Scientist: The target is a DUF5611 domain-containing protein: METFEVKRGMAKSVLGDGGLGALAGKYFDDVKASNDDGFEGNFGILIKVNAHYNAKGQLVTDVEQMKGGDLEEFLSADGGREKAMDSRRRWSEFLDSATGYSPKQRGDKAKESAKKASKAKSAVSQARHFMKLSDVSEEKSALAEELITEIQECLDRGDFTRAASRGEKLGKMF
The starting minibinder is: DEEVKELLEILQKLFIAALNLNFQVDDEFFRKIFYAFNLLEKNGKDKASRREARRRIPEAAEELEEAENDDDDDDDHQ

Computed backbone of the complex, before any changes:
Amino acid sequence: METFEVKRGMAKSVLGDGGLGALAGKYFDDVKASNDDGFEGNFGILIKVNAHYNAKGQLVTDVEQMKGGDLEEFLSADGGREKAMDSRRRWSEFLDSATGYSPKQRGDKAKESAKKASKAKSAVSQARHFMKLSDVSEEKSALAEELITEIQECLDRGDFTRAASRGEKLGKMF
Amino acid sequence: DEEVKELLEILQKLFIAALNLNFQVDDEFFRKIFYAFNLLEKNGKDKASRREARRRIPEAAEELEEAENDDDDDDDHQ
Repeated sequence: METFEVKRGMAKSVLGDGGLGALAGKYFDDVKASNDDGFEGNFGILIKVNAHYNAKGQLVTDVEQMKGGDLEEFLSADGGREKAMDSRRRWSEFLDSATGYSPKQRGDKAKESAKKASKAKSAVSQARHFMKLSDVSEEKSALAEELITEIQECLDRGDFTRAASRGEKLGKMF
Repeated sequence: DEEVKELLEILQKLFIAALNLNFQVDDEFFRKIFYAFNLLEKNGKDKASRREARRRIPEAAEELEEAENDDDDDDDHQ
């Protein structure tokens, strides 16, 4: 699962112009509408792709790529390597249209998100080390554990901005 | 040619490994791999082409290993 930032107003524009399903139909096969105004489809080595916009206006995606012996057999077929690359190109072009950002812009935003995730993880690690080495009050420990739980939930769902914000709050406690 | 077969097998393994990293490896990497495939498949009898392909394989492997490990070591120095 991966979450992409979406240019302001793009989600409303796409949803108003036939939805993600109509957009996805330009790039994938067997496109079917899903819950949350998203879609499911496939192409080449992408045996299942899903996407929808979340409540924060981000694009939430899930991609199941062919692996193992099936992938090896696919790549050995005439034109298989080229179709594998076409699969990746189609996904990238779908993301261009659904987010309003170029591959470079998405890469830059992904690096920024990874830094936020790293900072959040570091804050959790540092807080746990401090509580282990120091005699922290039961009240402070309970508040810290509540924040740690929230940070983990944010990281699990890819909300790295909130994870970093909660991590900063956690760090200020110590 | 045994050398060509060996190099193609290594390239195929690298290609599969890169695909298994999903979209963490960019299209530029894949273009480099395709260039090496073409050197061997179309010009494999040429000694210079085999040498060039053999040179590119370790570079690709190193780049791929960096991509595989590159998500927790990002440096935030101020």

Colleague: All structures and outcomes here are predicted rather than measured, and real binding may differ.

Scientist: In the first round, would F to N at binder position 34 hurt how it sticks to the target?

Colleague: No, it's predicted to help, actually. On the binder's second helix, F34 rests against the target's R81, E82 and M85. Asparagine keeps the M85 contact and hydrogen-bonds to both charged residues, which probably suits them better than a nonpolar ring. This variant becomes the reference, the design that further mutations build on.

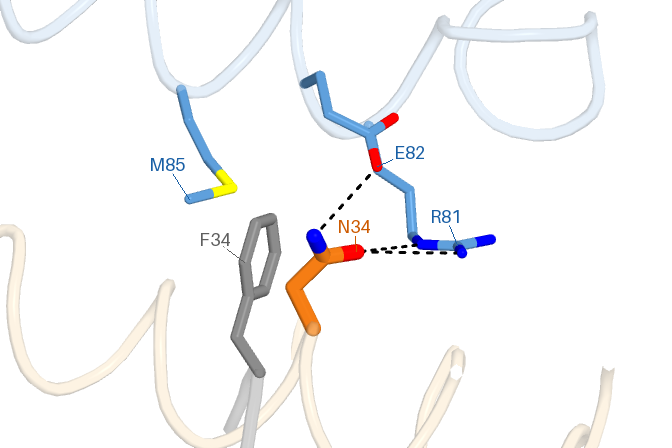
F to N at position 34, with the old side chain gray, the new one orange, and target R81, E82 and M85 blue. Each close-up shows one of several predicted models, with close polar atoms joined by dashes; a bond that most other predictions lack is treated as absent in the text.

Scientist: How would F to E at position 23 change the interaction?

Colleague: It's expected to strengthen it. The phenylalanine in this binder loop lies against target R88 and W91. Glutamate instead forms a salt bridge with R106, hydrogen-bonds to S92 and touches P103, while binder N22 gains a hydrogen bond to target R88. These gains apparently outweigh the like charge of the target's nearby D96. E23 is kept.

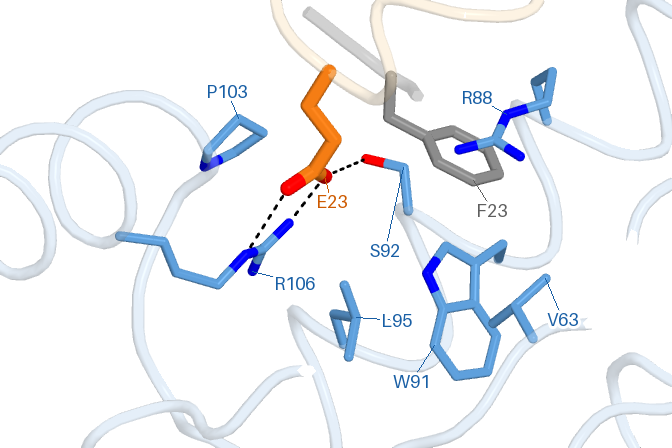
F to E at position 23, with target R88, W91, S92, P103 and R106.

Scientist: Does D to E at both 70 and 73 improve binding, or is it a liability?

Colleague: Neither; it's predicted to be neutral. In the binder's acidic tail, position 70 trades a salt bridge with target K111 for a glancing contact, and 73 loses its faint touch there. The reference stands.

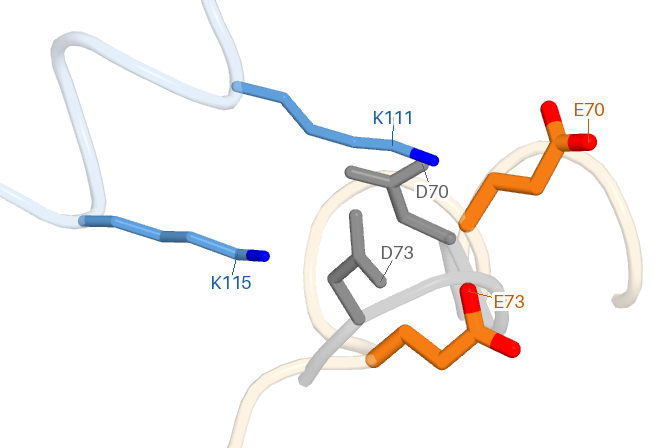
D to E at positions 70 and 73, with target K111 and K115.

Scientist: How does F to M at position 30, with F to L at 37, look for binding?

Colleague: Promising: predicted binding improves, and both are carried forward. These second-helix positions keep their target partners, M85 for 30 and R81 for 37. Binder Q12 now meets target L75, and binder N38 hydrogen-bonds to R81. Slimmer hydrophobic side chains may let the helices settle better, but neither mutation can be credited alone.

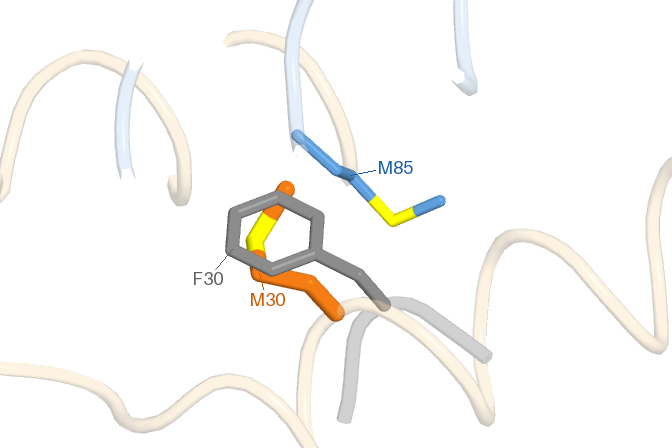
F to M at position 30, with target M85.

Scientist: Is it correct to say that K to R at position 5, with H to N at 77, outperforms the reference?

Colleague: Incorrect; modelled binding is on par, so neither is kept. Position 5 in the first helix and 77 in the tail make no lasting target contact before or after.

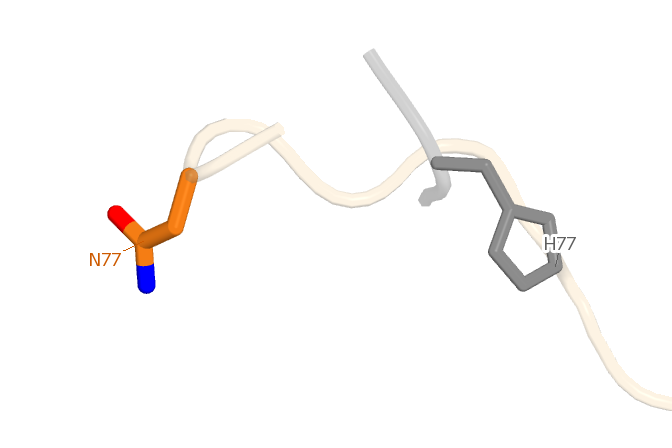
H to N at position 77, with the old binder laid onto the new pose and no target residue close enough to draw.

Scientist: Could E to R at position 23, with L to F at 37, give a tighter hold?

Colleague: No, a far looser one is predicted, and the reference stays. Arginine loses the contacts with target S92, P103 and R106, leaving a backbone hydrogen bond to R88. Binder F37 still meets target R81, but the pose shifts: binder Q12 leaves target L75, and binder L19 gains a backbone hydrogen bond to target Q65. Repulsion from R106 is plausible, though the restored ring may also contribute.

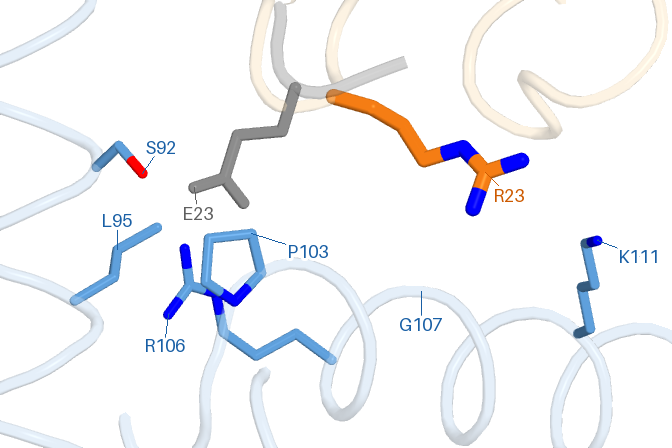
E to R at position 23, with target S92, P103 and R106.

Scientist: Would D to A at position 72, with H to N at 77, hurt binding?

Colleague: No, the prediction shows no real effect. Tail position 72 has no stable partner either way, and N77 only grazes target K115. Neither is adopted.

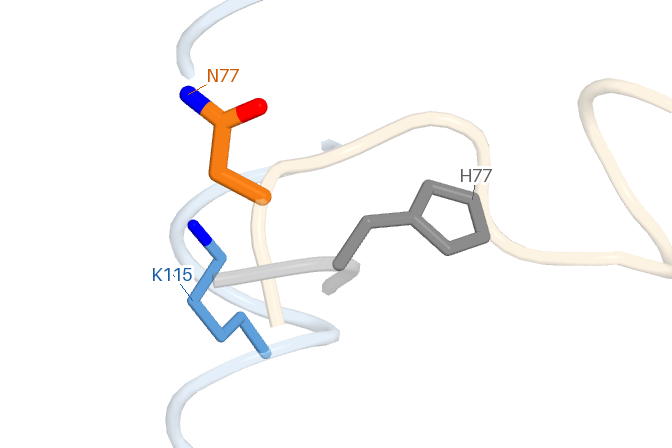
H to N at position 77, with target K115 and the old binder laid onto the new pose.

Scientist: How would E to K at position 23 change the interaction?

Colleague: It's predicted to weaken it, so E23 stays. Like arginine, lysine gives up target S92, P103 and R106 for a backbone bond to R88. Again the binder's Q12 loses L75 and its L19 bonds to Q65. This mutation comes alone, strengthening the inference that the site beside R106 prefers a negative charge.

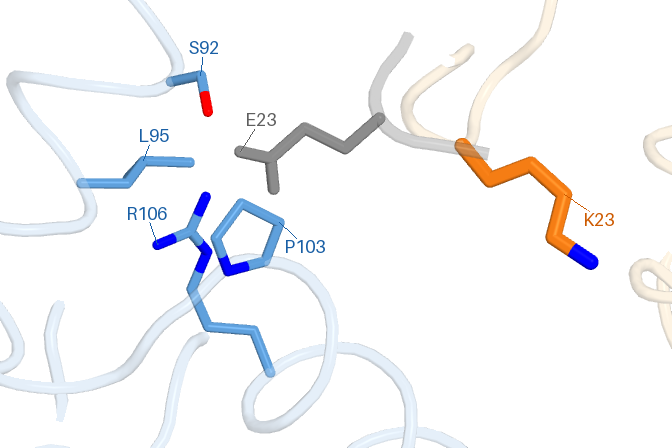
E to K at position 23, with target S92, L95, P103 and R106.

Scientist: Does D to L at position 74 improve binding, or is it a liability?

Colleague: Neither, by the prediction. Leucine leans on target K111 where aspartate had no regular partner, but a contact from a presumably mobile tail may be worth little. The reference is unchanged.

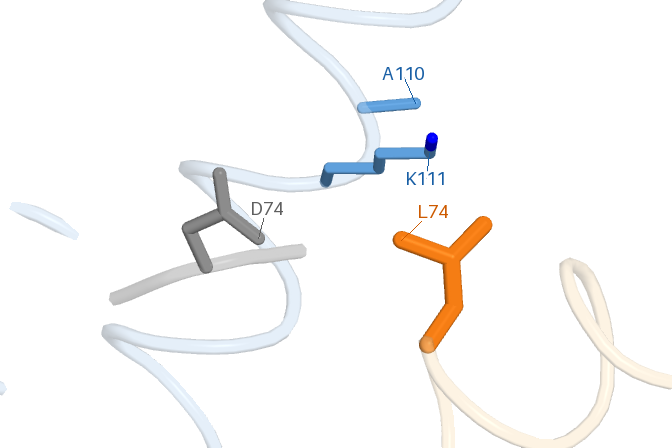
D to L at position 74, with target A110 and K111 and the old binder laid onto the new pose.

Scientist: How does D to H at position 76 look?

Colleague: Unremarkable, with computed binding unchanged. Neither side chain settles against the target from this tail position, and D76 remains.

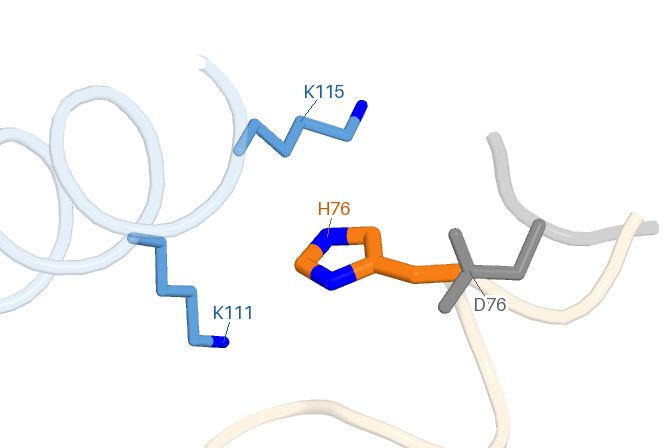
D to H at position 76, with target K111 and K115.

Scientist: Is it correct that N to G at position 22, with H to N at 77, outperforms the reference?

Colleague: Incorrect; they're predicted to be level, so the reference holds. In the binder loop, N22 touches and hydrogen-bonds to target R88. Glycine has no side chain but bonds to R88 through the backbone. Position 77 stays disengaged.

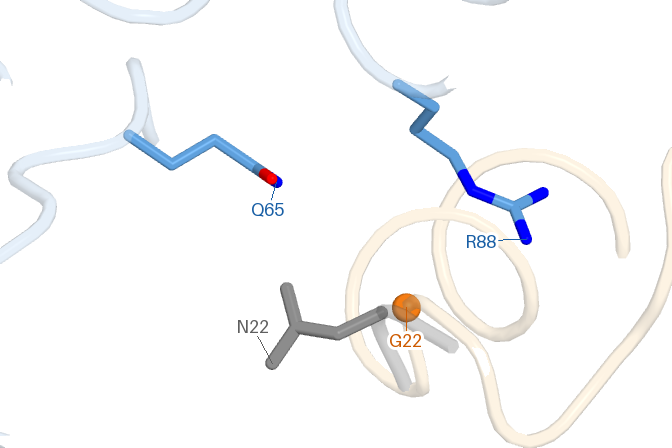
N to G at position 22, with target Q65 and R88.

Scientist: Could N to G at 22, now with D to E at 73, tighten the hold?

Colleague: No, the modelled hold stays similar, and neither is kept. Glycine only brushes target R88 this round, and position 73 has no consistent contact either way. The hydrogen bond from 22 seems dispensable.

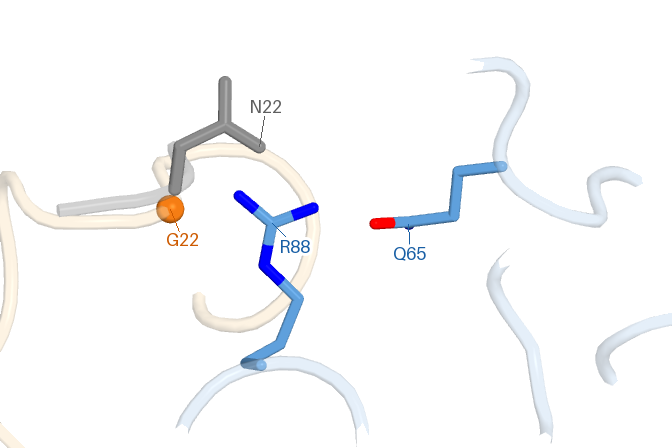
N to G at position 22, shown with target Q65 and R88.

Scientist: Would N to G at 22, with D to A at 75, hurt binding?

Colleague: No, little effect is expected. Again the bond to target R88 fades to a light touch, while tail position 75 remains unengaged. The reference carries on.

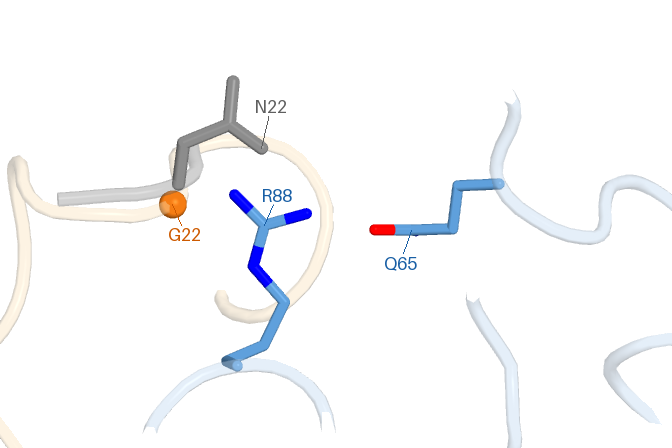
Target Q65 and R88 alongside N to G at position 22.

Scientist: How would I to W at position 16, with N to H at 34, change the interaction?

Colleague: They're predicted to weaken it, and both are dropped. On the first helix, I16 sits against target L71 and L75. Tryptophan keeps L71 but reaches G68 and E72 instead of L75, which binder Q12 also loses. Histidine contacts target R81, E82 and M85, keeping the hydrogen bond to R81 but not to E82. Either the added bulk or the lost bond could be responsible.

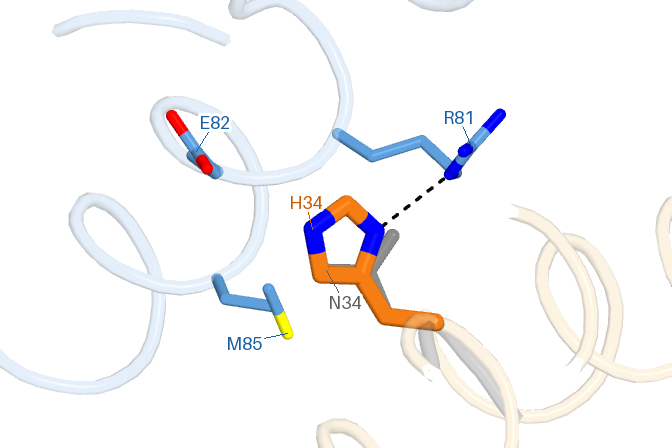
N to H at position 34, with target R81, E82 and M85.

Scientist: Does Q to I at position 12 improve binding, or is it a liability?

Colleague: Neither; it's computed to be neutral, and Q12 stays. This first-helix position loses its contact with target L75, suggesting that this contact alone doesn't explain the earlier gains and losses.

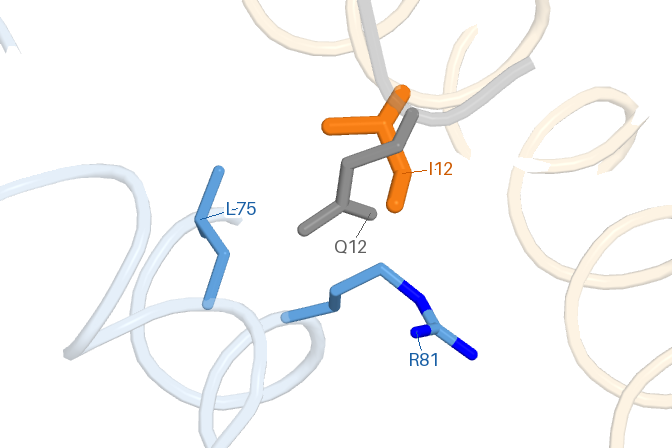
Q to I at position 12, with target L75 and R81.

Scientist: How does E to L at position 23 look?

Colleague: Poor; predicted binding deteriorates, so E23 is retained. Leucine loses target S92, P103 and R106 and finds no stable replacement. Avoiding positive charge is apparently not enough: glutamate's salt bridge and hydrogen bond probably matter in themselves.

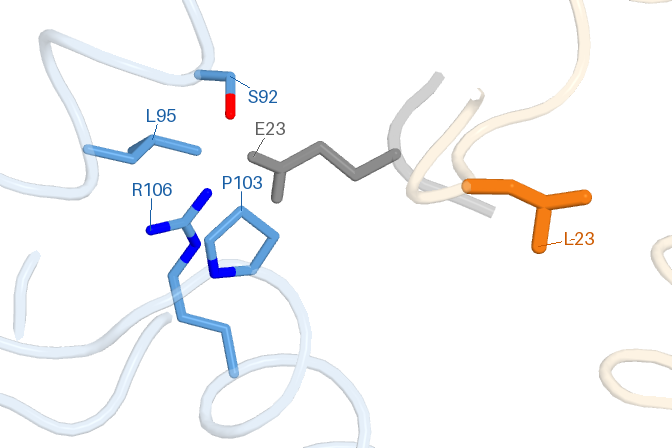
E to L at position 23, with target S92, L95, P103 and R106.

Scientist: Is it correct that D to A at position 70 outperforms the reference?

Colleague: Incorrect; predicted binding is on par, and D70 stays. Alanine removes the tail's salt bridge with target K111. Glutamate lost it too without clear cost, so it likely contributes little.

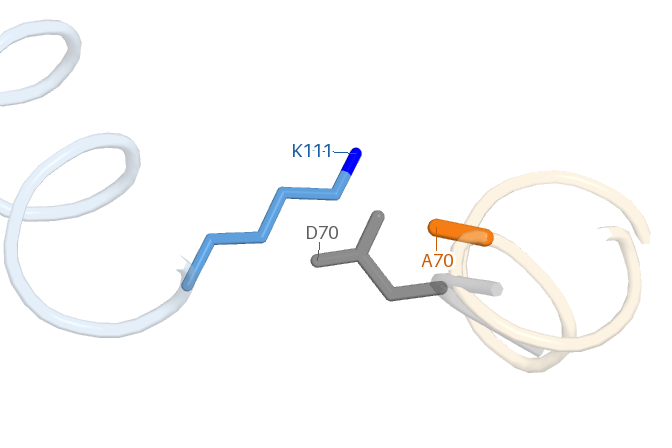
D to A at position 70, with target K111.

Scientist: Which design is best overall?

Colleague: The one carrying E23, M30, N34 and L37. It's predicted to bind far better than the start, with a confidently modelled interface: DEEVKELLEILQKLFIAALNLNEQVDDEFMRKINYALNLLEKNGKDKASRREARRRIPEAAEELEEAENDDDDDDDHQ

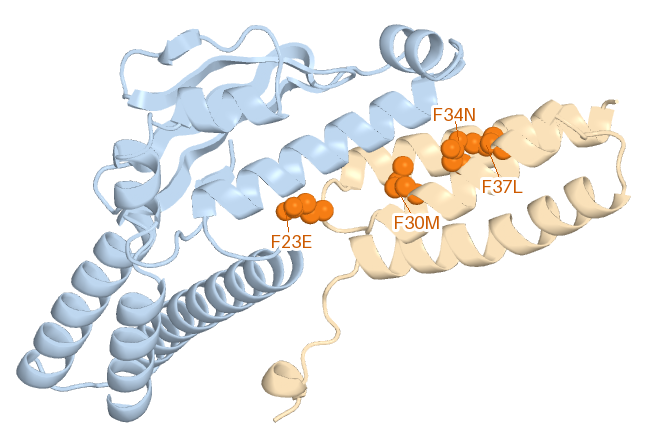
The final complex, with the target pale blue, the binder pale orange, and side chains that differ from the start as orange spheres.

Scientist: What does this target want from a binder?

Colleague: The predictions favor polar partners for its charged residues, especially glutamate at binder position 23, facing target R106 and S92, and asparagine at 34, bridging target R81 and E82. Binder N38 and E41 also engage R81, and binder N20 bonds to target Q65.

The favored design keeps hydrophobic F15, I16 and L19 around the target's L75, and pairs methionine at 30 with leucine at 37 in place of two aromatic rings. The predictions argue against positive or hydrophobic residues at 23, phenylalanine at 34, and tryptophan at 16 combined with histidine at 34. They are largely indifferent to the mutations tried at 5, 12, 22 and along the tail.